The target is the DUF4369 domain-containing protein of Pedobacter yulinensis.

Target sequence: MTVKTIRCYVLLSVIISIGLGCKKAVQVQPPVKGDLKINLLGNMVPQTFDIENGMFAVIQFKGSHLKYRFDLNRIDANYYVGLLAAAQKTSTTIKVYVTKQTEIVSMEK

Starting nanobody, numbered sequentially along its chain: QVQLQESGGGLVQAGGSLRLSCAASGSDVIIENVGWYRQAPGKQREFVAISTDLRLAYAGSVKGRFTISRDNAKNTVYLQMNSLEPEDTAVYYCNVVYGERPYWGQGTQVTVSA

Here is the predicted structure of the unmutated complex.
Amino acid sequence: MTVKTIRCYVLLSVIISIGLGCKKAVQVQPPVKGDLKINLLGNMVPQTFDIENGMFAVIQFKGSHLKYRFDLNRIDANYYVGLLAAAQKTSTTIKVYVTKQTEIVSMEK
Amino acid sequence: QVQLQESGGGLVQAGGSLRLSCAASGSDVIIENVGWYRQAPGKQREFVAISTDLRLAYAGSVKGRFTISRDNAKNTVYLQMNSLEPEDTAVYYCNVVYGERPYWGQGTQVTVSA
Repeated sequence: MTVKTIRCYVLLSVIISIGLGCKKAVQVQPPVKGDLKINLLGNMVPQTFDIENGMFAVIQFKGSHLKYRFDLNRIDANYYVGLLAAAQKTSTTIKVYVTKQTEIVSMEK
Repeated sequence: QVQLQESGGGLVQAGGSLRLSCAASGSDVIIENVGWYRQAPGKQREFVAISTDLRLAYAGSVKGRFTISRDNAKNTVYLQMNSLEPEDTAVYYCNVVYGERPYWGQGTQVTVSA
């Protein structure tokens, strides 16, 4: 095993430390860009849930007139759509984080 | 533990159809929500379809051609793919949520020839 193989393994595995394949074919994707200010919206109850153009979930929360968007092209979209649907069905809260006021970036039960 | 086994991939001519299956096994598995994702060579894995108790969602590029469905008695998830195009060529992954945890299949190759 060459020194370059070890460096590639060490640099990439430092992030996750999981049996990572080293691929150098692509530049490292830039850090999460745009406004880096992520705000806690609060503990919210989803009231409506719509799909826009097969690209976004559009959510209104109880007590808010604003529409919030969640990108369905995310690899973790199924998990988050599941959280939203469950919370809507049971009228329970989820903790919601946003950027740009209305762009959902993450959720927690 | 949930184990997923995907099947139904293969080579098909443009305009053709395939049905992918994803069988979930394990003790007391109750699928909460299900998704299909795909990854074409040199691209990031992308959303294809998601099904929950309340909602069906499809990527814009497959809406009207693909149909996600499930048979809860068999703990099996399906993706019916009609009017296939070369751009649909990818490894397709089943994703299910059970016990508030996501589980992924190993992937099945779909190749659509012109």

Every structure and binding outcome here is a computed prediction, with no measurement behind it.

If the starting nanobody, the first baseline, acquires N95R+E100N, which way does binding move?

Prediction: Sharply downward, most likely. In the baseline's CDR3, N95 hydrogen-bonds to target N78 and E100 forms a salt bridge with target K109. The mutant cannot be placed reliably on the target. A long arginine may not fit where the small amide does, but the swaps are not tested separately.

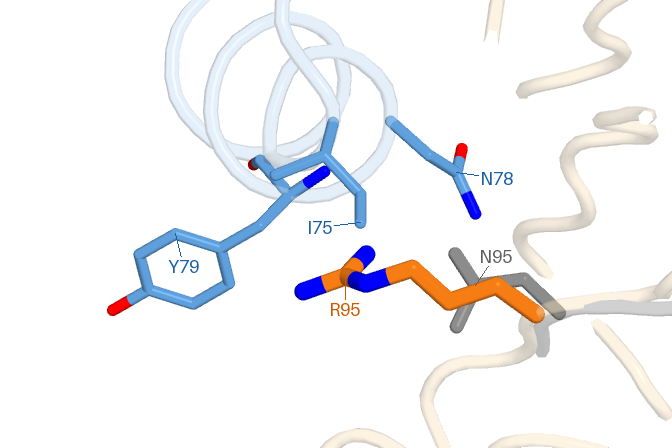
N95R, overlaid on the baseline's pose near target I75, N78 and Y79, with the old side chain gray, the new one orange and target residues blue. The close-ups each come from a single predicted structure, whose polar contacts are dashed; the description keeps to bonds found in a majority of the models.

Does T52D+L56F leave binding intact?

Prediction: Yes, essentially untouched, and the baseline stays. In CDR2, D52 rests against target A85 as threonine does, while position 56 makes no lasting contact as either residue. Binder Y37 loses a hydrogen bond to the backbone of target N78, at no evident cost.

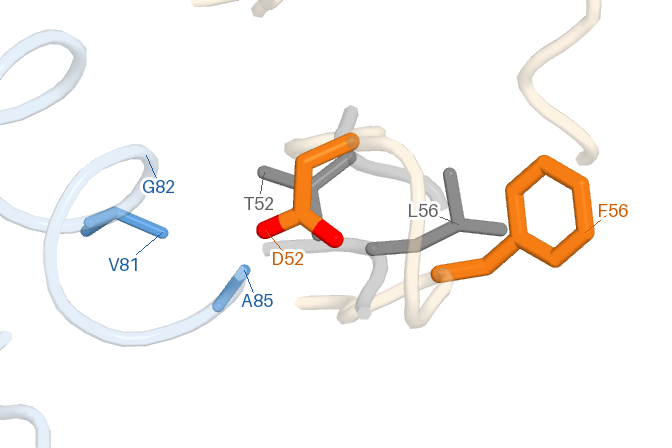
T52D+L56F, with target V81, G82 and A85.

Is R55K+E100Y tolerated without loss of affinity?

Prediction: Yes, with affinity about unchanged, so the baseline stands. In CDR2, K55 keeps arginine's contact with target F49 and the hydrogen bond to its backbone. Y100 gives up the salt bridge to target K109 and leans on target Y79 instead. That aromatic contact may compensate for the bridge and for several lost hydrogen bonds around target N78.

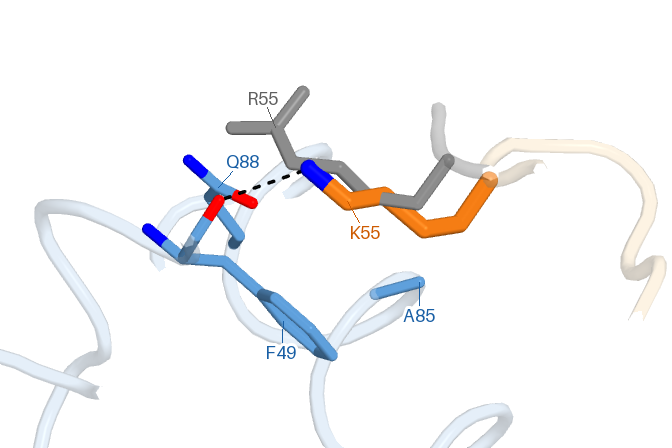
R55K, with target F49, A85 and Q88.

How would N95G+E100F change the interaction with the target?

Prediction: It would weaken it greatly, leaving no dependable pose. Glycine removes the amide that bonds to target N78, and phenylalanine cannot pair with target K109. Since a similar ring is tolerated at binder position 100 in the previous mutant, suspicion falls mainly on N95G.

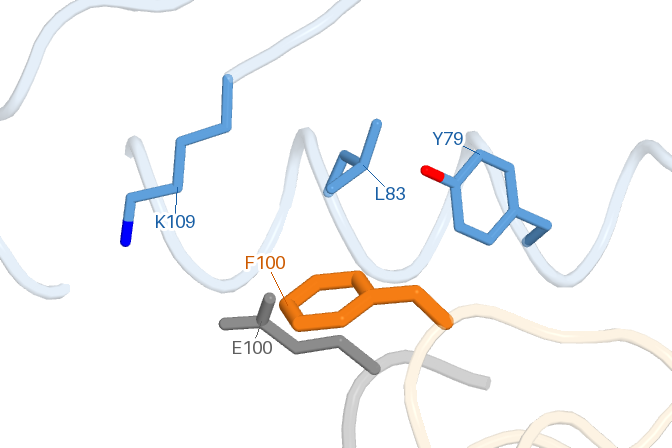
E100F, with target Y79, L83 and K109.

Suppose the baseline takes on R55K+A57L: where does binding go?

Prediction: Upward, and this becomes the baseline. In CDR2, A57 contacts only target I51, whereas leucine reaches target F49, I51, L72 and V81. K55 keeps its hold on target F49 and adds A85. Binder Y37 now bonds to the backbone of target L72, although binder D53 loses its salt bridge to target K89. R55K brings no gain in its earlier pairing, so leucine filling a hydrophobic patch is the likelier cause.

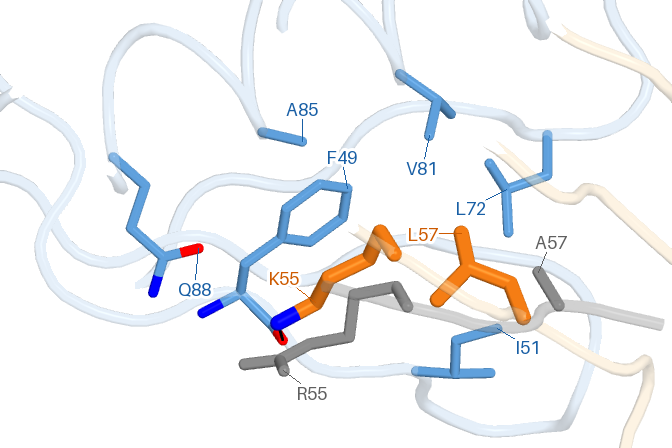
R55K+A57L, with target F49, I51, L72, V81, A85 and Q88.

Does binding hold up under T52D+L57Y+A59S?

Prediction: No, it is impaired, and the swaps are dropped. Y57 still meets target F49, I51 and V81 but misses L72, and binder Y37 loses its bond to that residue's backbone. D52 settles against target A85, and S59, like alanine, only grazes target G54. T52D appears harmless earlier, so a flat ring fitting less well than leucine is a plausible explanation.

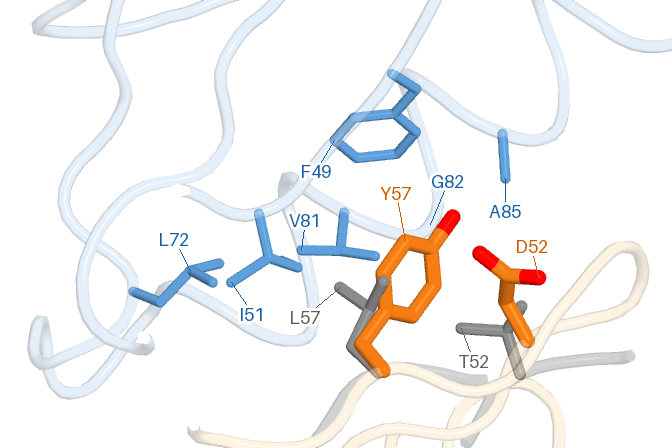
L57Y+T52D, with target F49, I51, L72, V81, G82 and A85.

Can the baseline accept N33Y+L57E and keep its affinity?

Prediction: No, the loss is large, and no credible complex emerges. In CDR1, N33 hydrogen-bonds to the backbone of target N78, where tyrosine may be too bulky. Glutamate brings a charge to the hydrophobic patch that L57 covers. Either could be responsible.

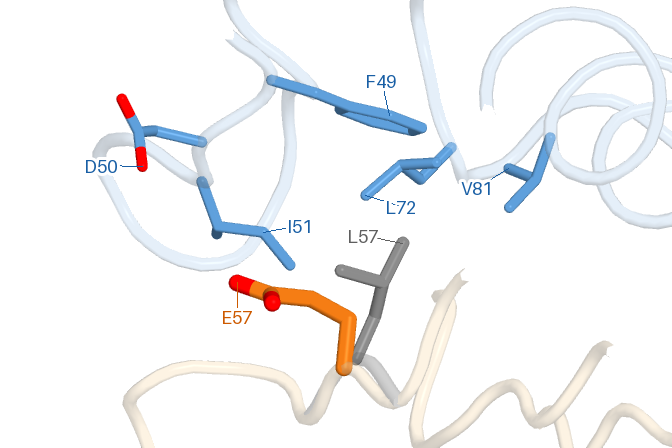
L57E, overlaid on the baseline's pose, with target F49, D50, I51, L72 and V81.

What would N33Y+L57I+Y58R do to the interaction?

Prediction: It would weaken it severely, with the pose left uncertain. Isoleucine keeps position 57 hydrophobic but branches closer to the backbone, and arginine replaces a tyrosine that only brushes target I51. With N33Y again present beside target N78, this says little about isoleucine itself.

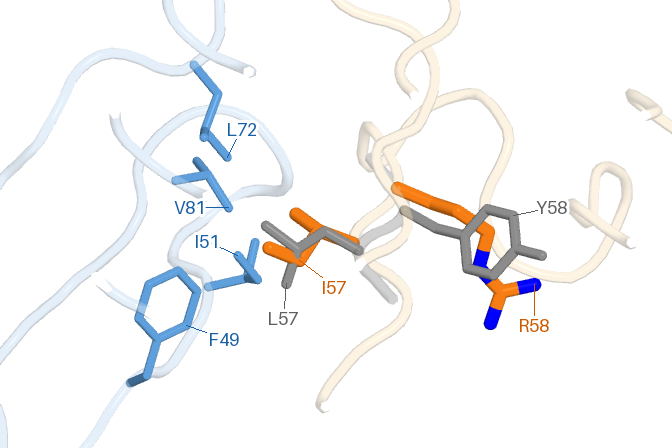
L57I+Y58R, with target F49, I51, L72 and V81.

If G35E+L57F+Y58G enters the baseline, which direction does binding take?

Prediction: Steeply downward, with no reliable placement. G35, in CDR1, lies just within reach of target N78 and may have no room for glutamate. Phenylalanine puts a ring in leucine's hydrophobic site, and glycine at 58 could loosen CDR2. Their effects cannot be separated.

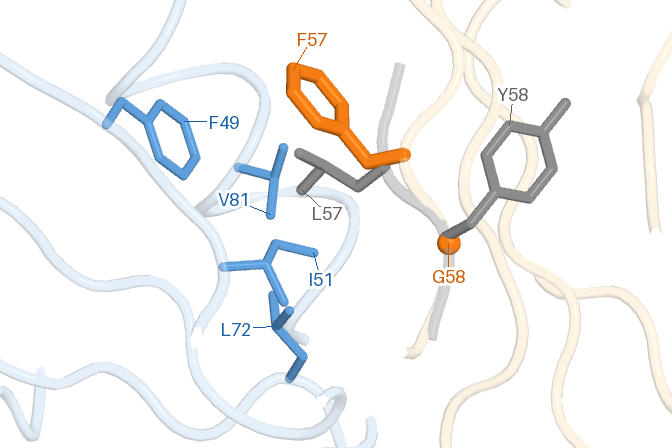
L57F+Y58G, overlaid on the baseline's pose, with target F49, I51, L72 and V81.

Does T52A+L54D+V97I preserve binding?

Prediction: Yes, and it improves it, giving a new baseline. A52 sits against target V81, which threonine only skims. In CDR3, I97 keeps valine's contacts with target N78 and Y79. D54 gives up leucine's contacts with target A85, A86 and K89, yet binder D53 regains its salt bridge to K89, and binder K55 bonds to target Q88. CDR2 may sit better against the target's helix, though no single swap can be credited.

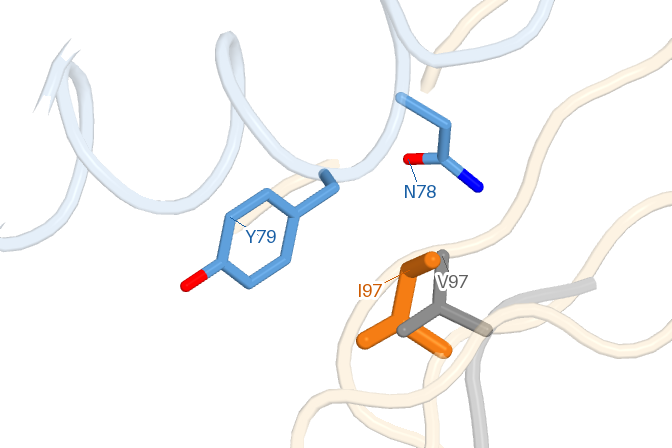
V97I, with target N78 and Y79.

Is V34T+K55E+N95D+V96I tolerated with no drop in affinity?

Prediction: No, affinity falls, and the baseline is kept. E55 retains target A85 but loses lysine's contact with target F49 and its bond to Q88. D95 still hydrogen-bonds to target N78, though no longer through its own backbone, and binder R45 leaves target I75. Binder positions 34 and 96 remain marginal to N78, so the new acids are the likelier culprits.

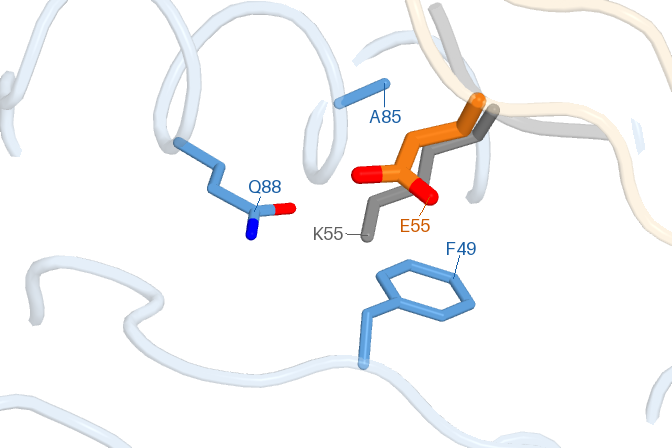
K55E, with target F49, A85 and Q88.

How would the interaction respond to N33S+Y58I?

Prediction: It would strengthen, and both swaps are carried forward. Serine hydrogen-bonds to the side chain of target N78, whereas asparagine bonds to its backbone. I58 stays at the fringe of target I51, while binder L57 adds target D50 and binder K55 loses its bond to target Q88. A compact hydroxyl may suit the space beside N78, but either swap could contribute.

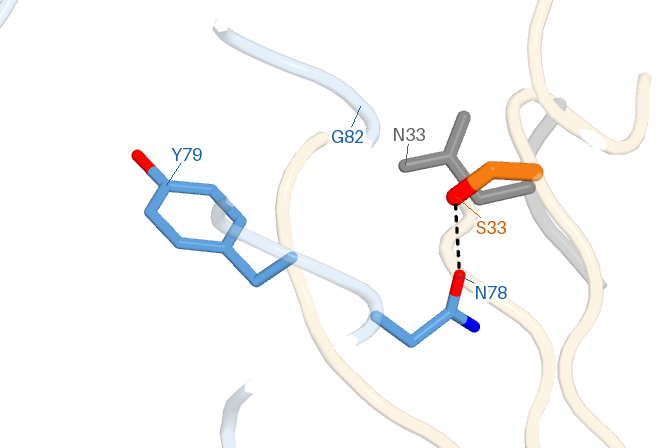
N33S, with target N78, Y79 and G82.

Were the baseline to gain E32Q+V34A+D53E+E100D, how would binding shift?

Prediction: Upward, making this the baseline. The longer E53 keeps the salt bridge to target K89 and lies along A85 and A86, in place of aspartate's bond to the A86 backbone. The shorter D100 keeps its bridge to target K109 and adds Y79. Q32 and A34 make little or no contact, but binder S33 now also bonds to the backbone of target N78. A few contacts are lost elsewhere, so the gain may reflect a better overall fit with both charge pairs preserved.

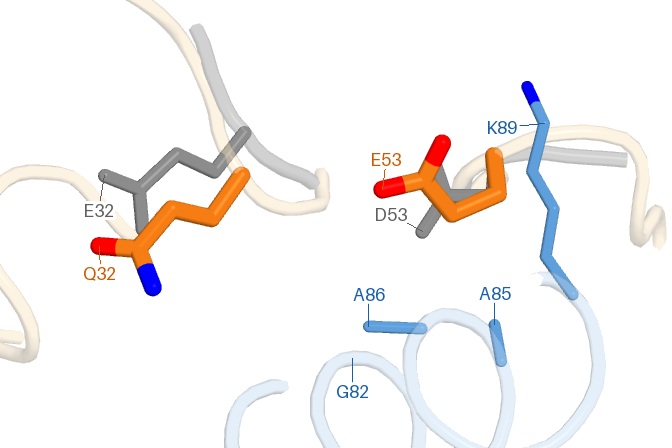
D53E+E32Q, with target G82, A85, A86 and K89.

Does binding survive A52D+E53R+I58M+N95T?

Prediction: No, it is badly impaired, and the baseline stays. R53 sets a positive charge near target K89, losing the salt bridge and retaining only A86. D52 moves from target V81 to G82. T95 keeps a hydrogen bond to target N78 but loses asparagine's packing and backbone bond, while M58 stays peripheral. Charge reversal and a looser grip on N78 probably both matter.

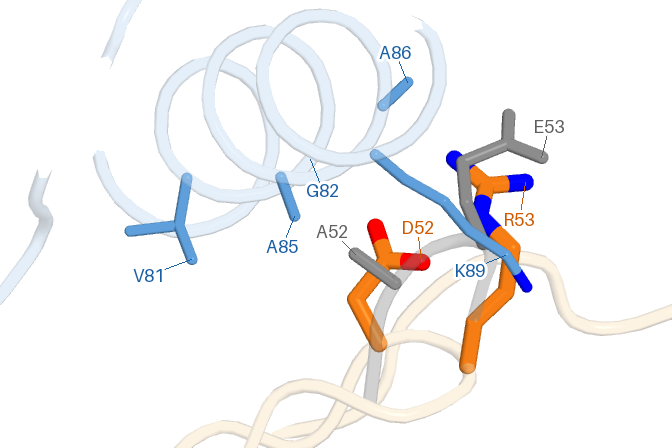
E53R+A52D, with target V81, G82, A85, A86 and K89.

Is affinity retained with G35P+I58Q?

Prediction: No, it drops heavily, and the binder finds no convincing pose. Proline adds a rigid ring beside target N78 and removes a backbone hydrogen-bond donor, which could distort the binder's strand. Position 58 has only slight contact with target I51, making G35P the stronger suspect.

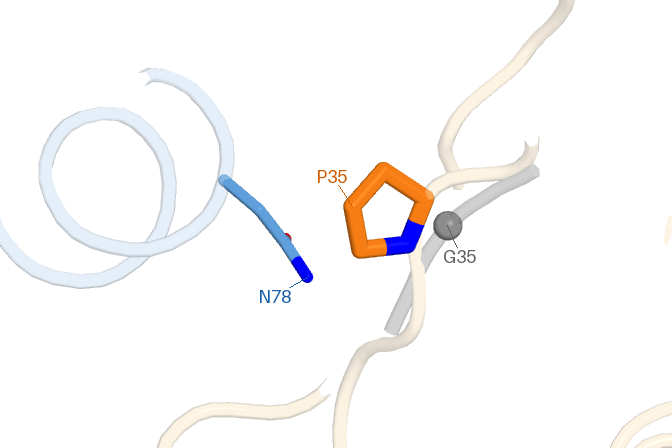
G35P, overlaid on the baseline's pose, with target N78.

What effect would A34K+I58V+A59V have on the interaction?

Prediction: It would weaken it, so nothing is carried forward. K34 remains at the edge of target N78, V58 at the edge of target I51, and V59 meets target M55 as alanine does. Binder R45 loses a bond to the backbone of target N73, and binder A52 leaves target V81. The swapped residues' own contacts do not explain the decline.

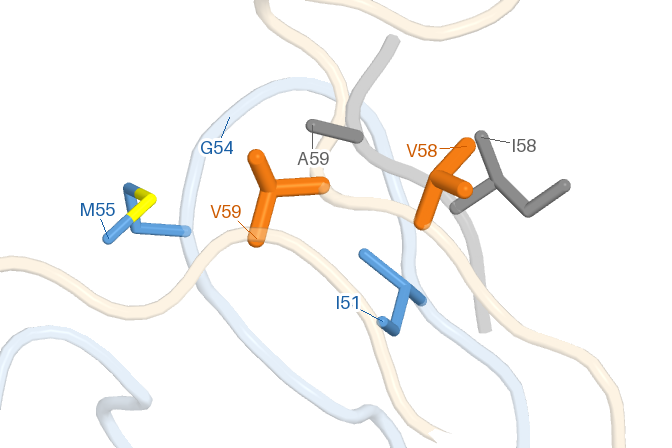
A59V+I58V, with target I51, G54 and M55.

With S33Y+G35Y+A52F+D100V added to the baseline, which way does binding head?

Prediction: Far downward, with no trustworthy complex. Large rings replace the small residues facing target N78 and V81, and valine cannot keep aspartate's salt bridge to target K109. Crowding against the target's helix is a reasonable inference.

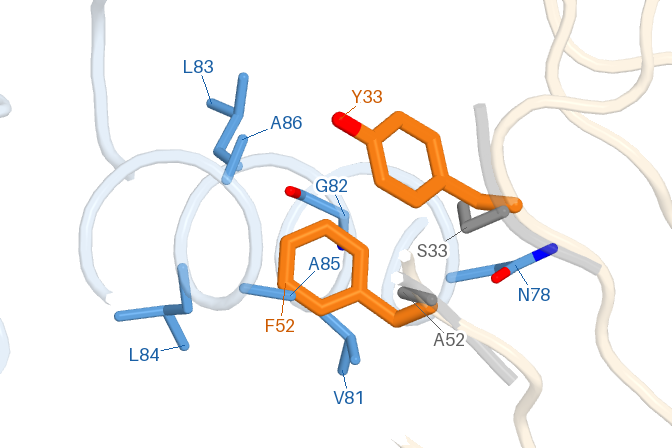
S33Y+A52F, overlaid on the baseline's pose, with target N78, V81, G82 and A85 among the residues drawn.

Does D54E+P102D leave binding intact?

Prediction: Yes, about the same, and the baseline is unchanged. Either acid at 54 only just reaches target K89. In CDR3, D102 grazes target I75, where proline makes no lasting contact, and binder E53 slips off target A86. Both swaps seem too peripheral to matter much.

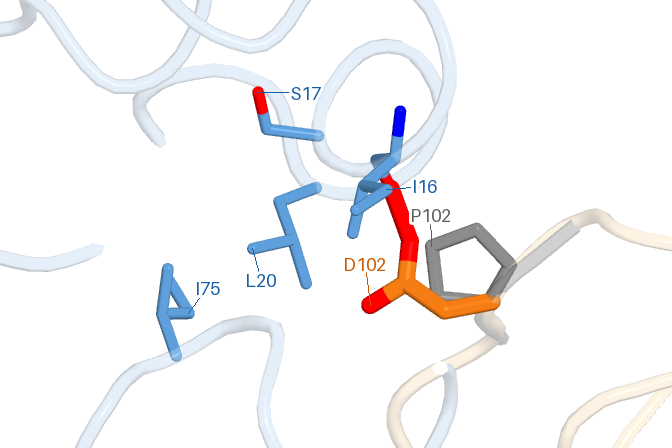
P102D, with the baseline binder overlaid on the mutant's pose, near target I16, S17, L20 and I75.

Is S33Y+I50F+E53Q+L57H tolerated without loss of affinity?

Prediction: No, much is lost, and the pose becomes unreliable. Rings replace S33 beside target N78 and I50 against target N78 and V81. Glutamine removes the charge paired with target K89, and histidine brings polarity to leucine's hydrophobic patch. Any of these could contribute.

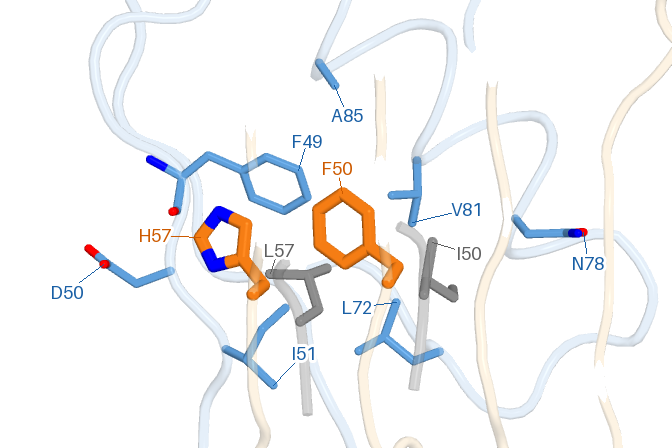
L57H+I50F, with target F49, D50, I51, L72, N78, V81 and A85.

The best design overall is the baseline reached with E32Q+V34A+D53E+E100D. It has a confidently modelled interface and is predicted to bind far better than the starting nanobody.

Final sequence: QVQLQESGGGLVQAGGSLRLSCAASGSDVIIQSAGWYRQAPGKQREFVAISAEDKLLIAGSVKGRFTISRDNAKNTVYLQMNSLEPEDTAVYYCNVIYGDRPYWGQGTQVTVSA

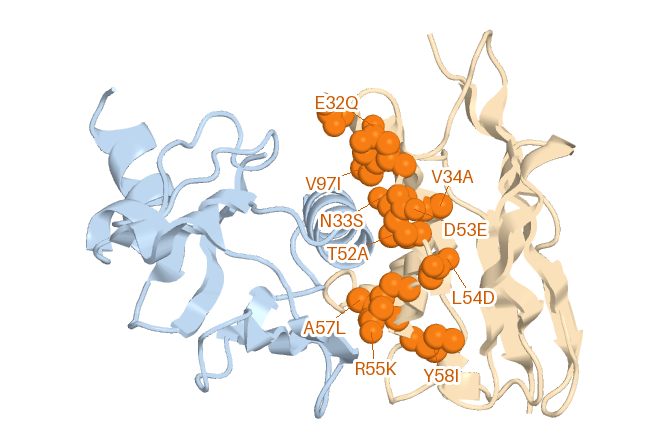
The whole final complex, with the target pale blue, the binder pale orange and side chains that differ from the start as orange spheres.

What does this target want from a binder? The predictions favor compact residues around target N78: serine at binder position 33 and asparagine at 95 for hydrogen bonds, with glycine at 35. They favor aliphatic side chains on the hydrophobic surface, notably L57 against target F49, I51, L72 and V81, supported by I50 and A52 at target V81 and I97 at target N78 and Y79.

They also favor acids at binder positions 53 and 100, facing target K89 and K109, though tyrosine appears tolerable at 100. Lysine or arginine at binder position 55 holds target F49. The binder's framework residues Y37, R45, F47 and W104, never swapped, cover the target loop from L72 to I75.

The predictions disfavor tyrosine at binder position 33, any tested replacement of G35 or N95, rings or charge at 57, and charge reversal at 53 or 55. Each of these is seen only alongside other swaps, so the recurring patterns are firmer guides than any single mutant.